The starting design is an 85-residue minibinder that lies against a β-sheet of its target, protein-ribulosamine 3-kinase.

Target: MASLTAILKTDTVKVPKPIKVLDAPGGSSMLVMEHLDMRYLSSHAAKLGAQLADLHLENKRRGEMLQKEAGRVGRGGEQAERPFVDQFGFDVVTCCGYLPQVNDWQKDWVTFYAQQRIQPQMDMLAKGSGDRDALELWSALQLKIPDLFLDLDIVPALLHGDLWGGNVAEDSSGPIIFDPASFYGHSEYELAIAGMFGGFSSTFYSAYHNKIPKAPGFEKRLKLYQLFHYLNHWNHFGSGYRGSSLNIMRNLI

Starting binder: MKKKVDGEFDYEGEKYNLKLTMEYAEGYDPDKVKPDSPDFDGISVLIFVNKDGDFSLRLKFLHPKNPKKPKKVKVSVSKAEKIKN

The binder's third strand pairs backbone to backbone with target Ser29, Leu31, Met33 and His35. Its first two strands lay side chains over a largely nonpolar patch that includes target Ile19, Leu22, Pro25, Met30 and Val32, while a loop reaches target Tyr98. All structures and effects here are computed predictions, and real binding may differ. Each variant is built on and compared with the template, the best design so far, and every substitution is in the binder.

What does Met22Glu + His63Glu + Ile83Leu do to the starting design?

Prediction: The variant is a poorer predicted binder, with no reliable placement on the target. Binder Met22 rests against target Pro25 and Met30 in the template, whereas the other replaced residues make little or no contact. A charge in that nonpolar patch may be the problem.

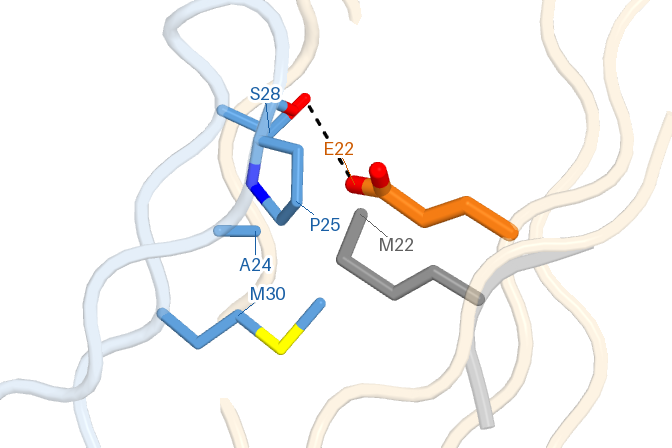
Met22Glu, with the old side chain gray, the new one orange, and target Ala24, Pro25, Ser28 and Met30 blue. The close-ups each come from a single predicted structure, whose polar contacts are dashed; only those that persist from model to model count as bonds in the text.

How does Val5Thr + Tyr11Phe + His63Glu fare?

Prediction: The modelled interaction gets weaker, and the binder's position becomes uncertain. Threonine adds a hydroxyl where valine meets target Leu22 and Met30, and phenylalanine lacks the hydroxyl that tyrosine offers target Glu34. Their effects cannot be separated here.

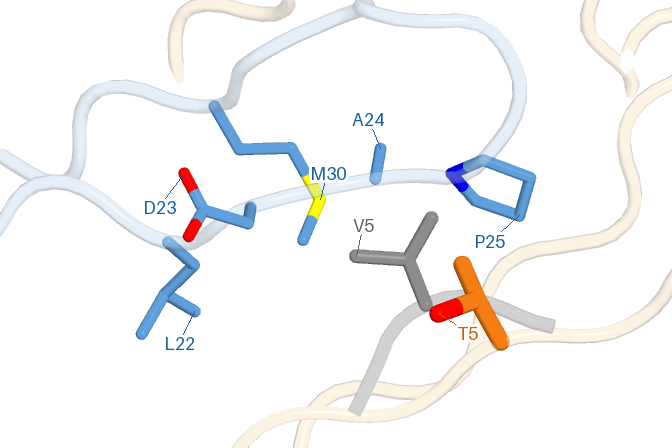
Val5Thr beside target Leu22, Pro25 and Met30.

What follows from Met22Leu + Phe40Thr + Phe48Met?

Prediction: Predicted binding is about the same, so the template stays. Binder Leu22 only grazes target Pro25, Thr40 gives up the contact with target Gly27, and some hydrogen bonds to target Ser28 and Ser29 disappear. Gains may offset this: binder Met48 lies along target Met33, Glu34 and His35, Pro30 meets target Pro25, and Ser56 hydrogen-bonds to target His35.

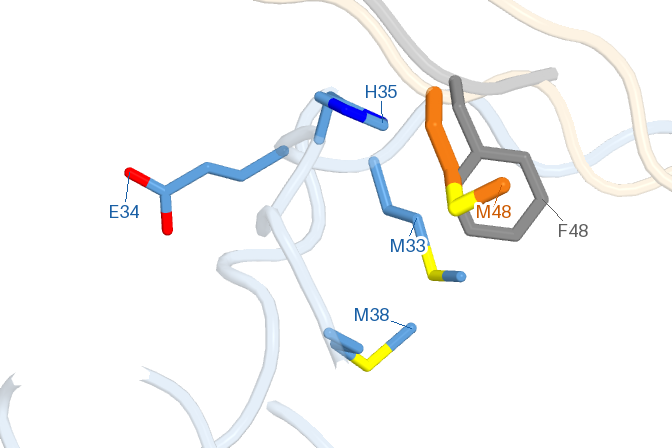
Phe48Met with target Met33, Glu34, His35 and Met38.

Does Phe9Met + Glu12Lys + Phe48Tyr make a difference?

Prediction: It is predicted to impair binding, and no dependable complex emerges. Lysine should relieve repulsion between binder Glu12 and target Glu34. Any benefit may be outweighed by losing the ring that covers target Ile19, Lys20 and Val32, or by adding a hydroxyl near target Met33 and His35.

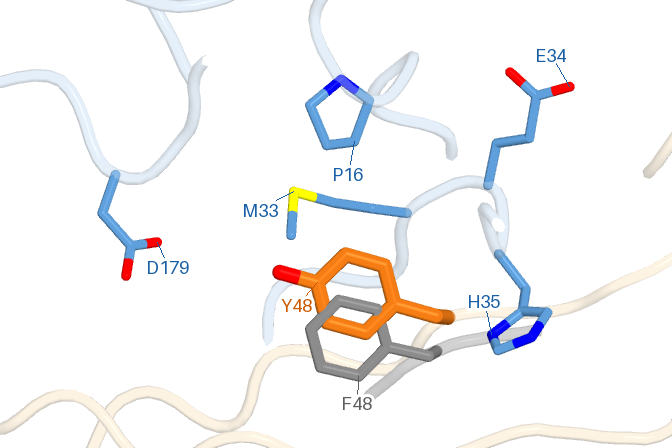
Phe48Tyr near target Met33, His35 and Asp179.

What about Lys3Arg + Phe9Ile + Asp10Asn + Phe40Ile?

Prediction: This is a poorer predicted binder, whose contacts cannot be read with confidence. In the template, Lys3 touches target Pro25, Asp10 skims target Ile19, and Phe40 meets target Gly27. Binder Phe9 is replaced again, suggesting that a nonpolar chain may not stand in for its broad ring.

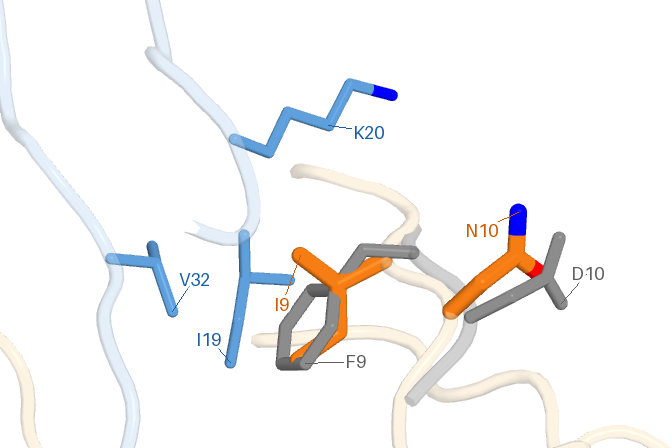
Phe9Ile + Asp10Asn with target Ile19, Lys20 and Val32.

What results from Val5Met + Tyr11Arg + Glu12His?

Prediction: The combination is predicted to impair binding, and where the binder sits becomes unclear. Methionine is longer than the valine that fits against target Leu22 and Met30, and arginine replaces the tyrosine that covers target Ile19 and hydrogen-bonds to target Glu34. The changes at binder positions 11 and 12 should suit that glutamate's negative charge, so disturbed packing may matter more than charge here.

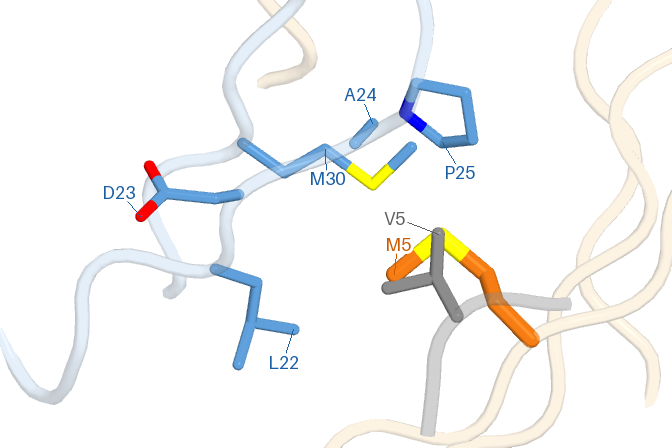
Val5Met with target Leu22, Ala24, Pro25 and Met30.

How does the interface respond to Ile43Thr + Ser44Asp + Leu46Asp?

Prediction: The modelled interaction gets stronger, and this variant becomes the template. The start of the third strand lets go of target Ser28 and Ser29, while binder Asp46 keeps leucine's contact with target Met33 despite the like charge of target Asp179 nearby. Elsewhere, binder Tyr24 and Pro30 settle against target Pro25, and Asp31 hydrogen-bonds to the backbone of target Gly26. The local contacts do not explain the gain, though this rearrangement might.

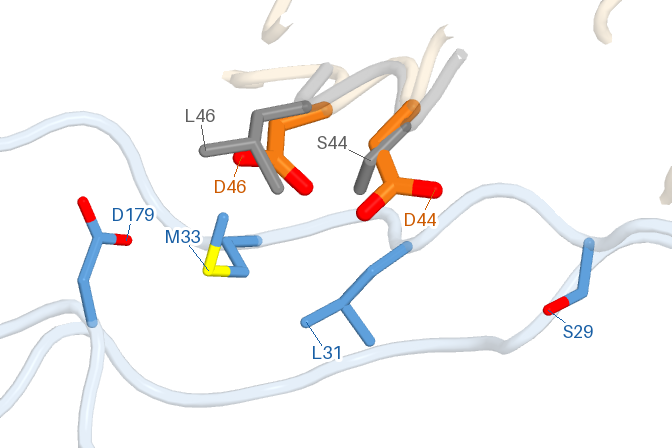
Leu46Asp + Ser44Asp among target Ser29, Leu31, Met33 and Asp179.

What happens with Tyr11Phe + Asp46Asn + Ser56Tyr?

Prediction: The modelled interaction is essentially unchanged, and the template is kept. Binder Phe11 still touches target Ile19 but loses the hydrogen bond to target Glu34. Asparagine removes the like charge beside target Asp179, and binder Tyr56 leans on target His35, while a backbone bond to target Leu31 is lost. These changes may be small or may cancel.

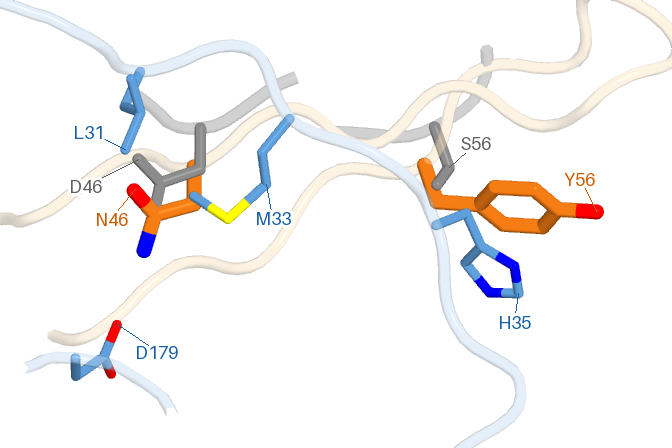
Asp46Asn + Ser56Tyr with target Leu31, Met33, His35 and Asp179.

Where does Lys3Ala + Asn50Gln + Lys60Ala lead?

Prediction: The result is a poorer predicted binder without a well-defined position. Alanine removes most of the lysine chain that rests on target Pro25. Binder Asn50 and Lys60 only brush target His35 and Asp179, respectively, although a positive charge near that aspartate could still matter.

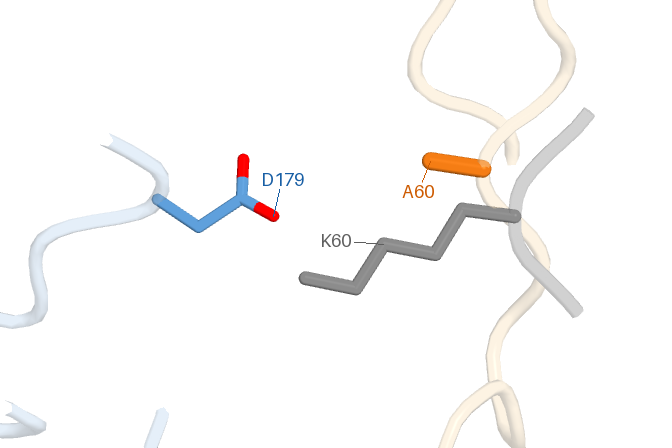
Lys60Ala and target Asp179.

What is the effect of Gly7Val + Met22Phe + Phe40Tyr + Leu62Tyr?

Prediction: Together they are predicted to improve binding, and all are carried forward. Valine reaches target Leu22 and Met30 where glycine offers no side chain. Binder Phe22 keeps methionine's contact with target Met30 and adds target Ala24 and Pro25. Binder Tyr40 gains a hydrogen bond to target Ser28, and Tyr62, like leucine, touches target Tyr98. Fuller coverage of the nonpolar patch plausibly contributes, as may new backbone hydrogen bonds to target Lys20 and Ser28.

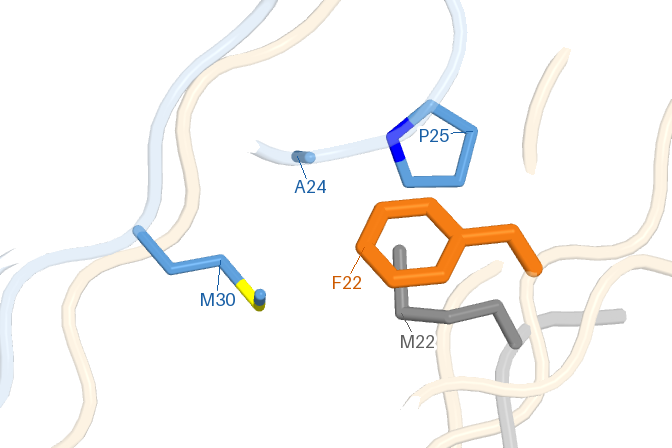
Met22Phe with target Ala24, Pro25 and Met30.

How does Asp6Met + Val7Phe + Phe22Ile + Ile47Gly compare?

Prediction: The modelled interaction gets much weaker, leaving no trustworthy arrangement. Binder Ile47 normally pairs with the backbone of target Leu31 and Met33 and touches target Val32, so glycine probably loosens the central strand. Phenylalanine at position 7 may also crowd target Leu22 and Met30, while position 22 loses its ring. Binder Asp6 has no lasting contact to lose.

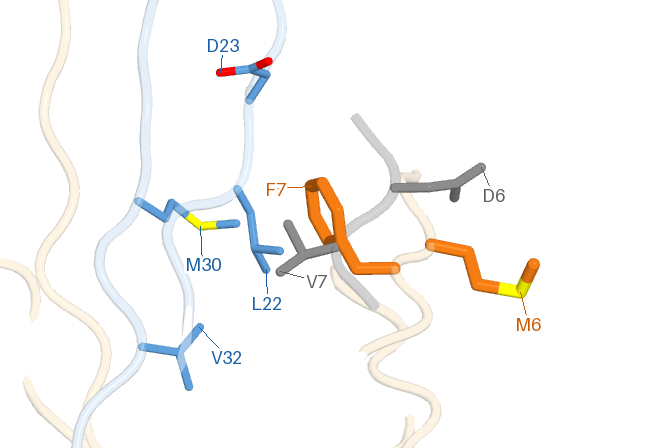
Val7Phe + Asp6Met near target Leu22, Asp23, Met30 and Val32.

What comes of Asp10Glu + Gly42Lys + His63Glu?

Prediction: This variant is a better predicted binder and takes over as the template. Binder Lys42 lies against target Ser28, which glycine hardly reaches, and Glu63 gains a contact with target Tyr98. Position 10 remains marginal, while binder Tyr40 bonds to the backbone of target Gly26 and Leu20 returns to target Met30. His63Glu also appears in two poorer predicted binders, so a substitution cannot be judged apart from its company.

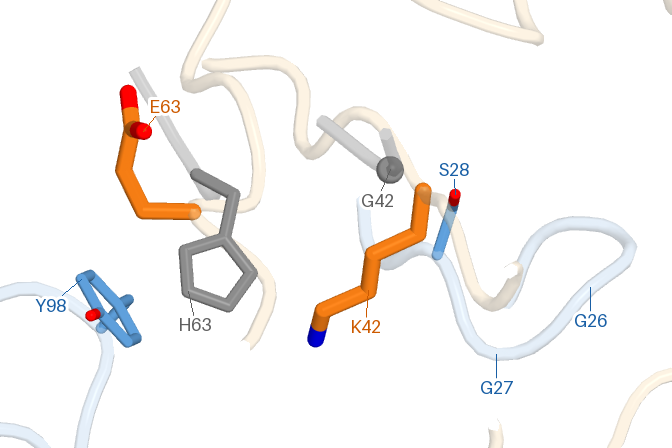
His63Glu + Gly42Lys with target Gly26, Gly27, Ser28 and Tyr98.

And Glu10Gly + Leu59Tyr + Lys65Asn?

Prediction: The modelled interaction gets stronger, making this the template. Binder Asn65 reaches target Phe237, where lysine has no steady partner, and Pro64 rests on target Tyr98. Binder Gly10 still only skims target Ile19, and position 59 stays off the interface. The added loop contacts may help, as may binder Glu12 no longer sitting close to target Glu34.

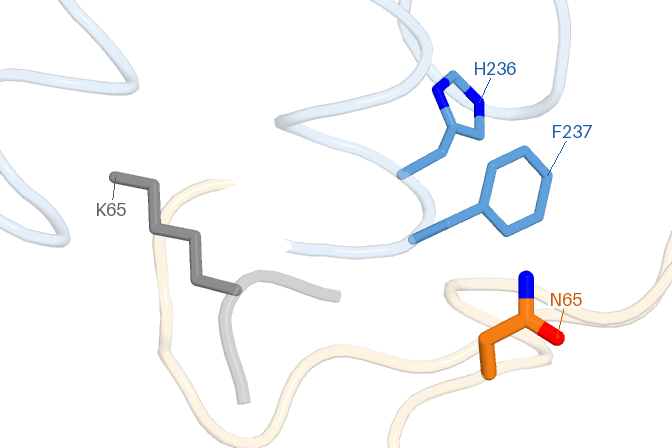
Lys65Asn near target His236 and Phe237, with the two binders superimposed.

What does Phe9Arg + Tyr11Phe + Phe22His bring?

Prediction: It is a far poorer predicted binder and cannot be placed reliably. Arginine brings charge to target Ile19 and Val32, and histidine brings polarity to target Ala24 and Met30. Because Tyr11Phe is tolerated in one earlier combination, the two lost phenylalanines are the likelier causes.

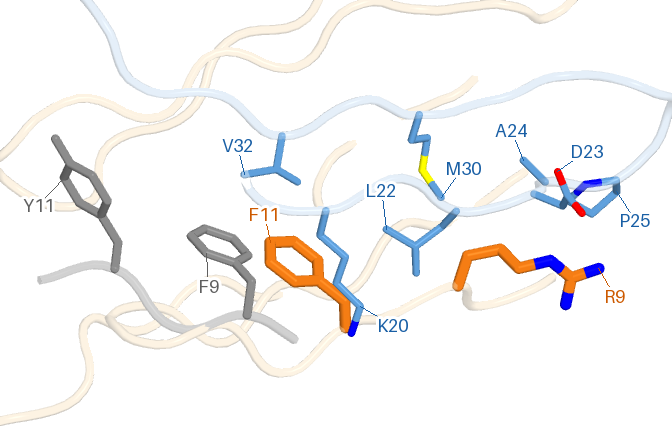
Tyr11Phe + Phe9Arg overlaid on the earlier design's pose, with target Lys20, Leu22, Met30 and Val32.

How does Lys3His + Phe48Val + Pro64Met turn out?

Prediction: These substitutions are predicted to impair binding severely, and the docking becomes uncertain. Each alters a contact: binder Lys3 with target Pro25, Phe48 with target Met33 and His35, and Pro64 with target Tyr98. Valine may be too short to span both partners, and losing proline may slacken the loop.

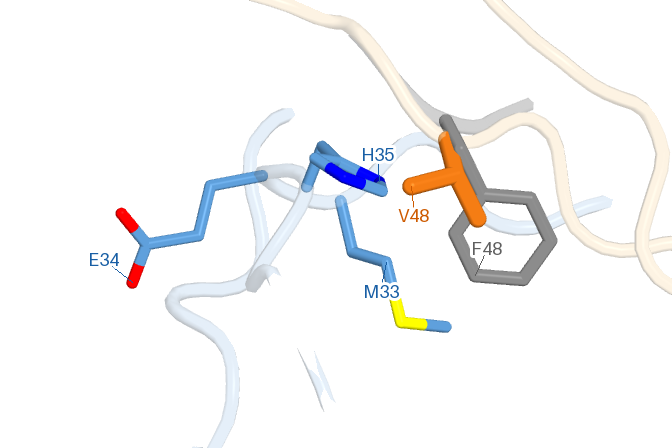
Phe48Val beside target Met33, Glu34 and His35.

What changes with Tyr11Arg + Asp44Leu + Glu63Asp?

Prediction: The modelled interaction gets far weaker, with no clear binding geometry. In this template, binder Asp44 hydrogen-bonds to both the backbone and side chain of target Ser29, which a leucine side chain cannot do. Arginine replaces the ring against target Ile19 and Glu34, and aspartate shortens the reach toward target Tyr98. Any of these could contribute.

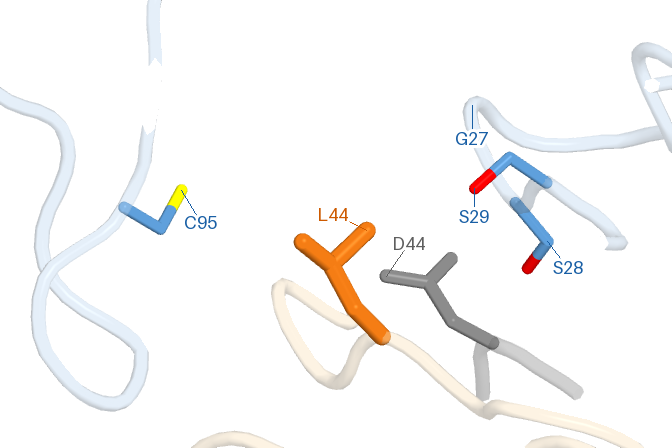
Asp44Leu overlaid on the earlier design's pose, with target Gly27, Ser28, Ser29 and Cys95.

The best design overall is the template produced by Glu10Gly + Leu59Tyr + Lys65Asn. It is a far better predicted binder than the start, with a confidently modelled interface. Relative to the start, it carries Gly7Val + Asp10Gly + Met22Phe + Phe40Tyr + Gly42Lys + Ile43Thr + Ser44Asp + Leu46Asp + Leu59Tyr + Leu62Tyr + His63Glu + Lys65Asn.

Final binder: MKKKVDVEFGYEGEKYNLKLTFEYAEGYDPDKVKPDSPDYDKTDVDIFVNKDGDFSLRYKFYEPNNPKKPKKVKVSVSKAEKIKN

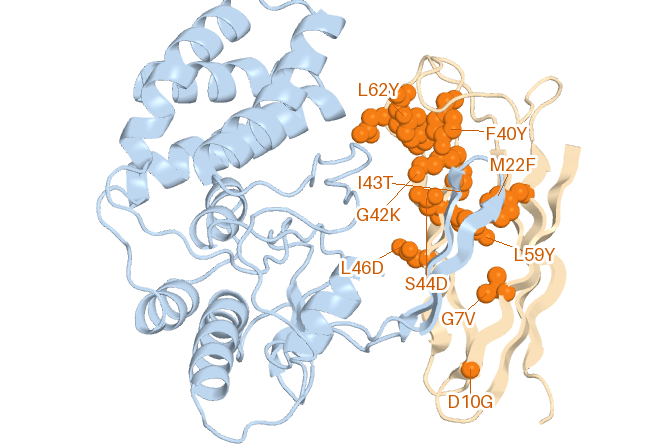
The final complex, with the target pale blue, the binder pale orange, and side chains that differ from the start as orange spheres.

The predictions favor a binder that extends the target's sheet, with Val45, Ile47 and Val49 pairing along target Ser29 to His35. They also favor nonpolar cover around target Met30 and Val32: valines at binder positions 5 and 7, leucine at 20, and phenylalanines at 9 and 22. An aromatic ring at binder position 11 suits target Ile19, a long nonpolar side chain at 48 spans target Met33 and His35, and lysine at 3 rests on target Pro25.

At the edges, the favored residues are more polar. Binder Tyr40, Lys42, Thr43 and Asp44 engage the target turn from Gly26 to Ser29, and Arg58 forms a salt bridge with target Asp179. Binder Tyr62, Glu63 and Pro64 gather at target Tyr98, with Asn65 against target Phe237. Since substitutions always come in groups, these individual preferences are inferences. With that caution, the predictions argue against charged or polar residues in the nonpolar patch, glycine in the pairing strand, a short side chain at binder position 48, and loss of the rings at binder positions 9 and 11.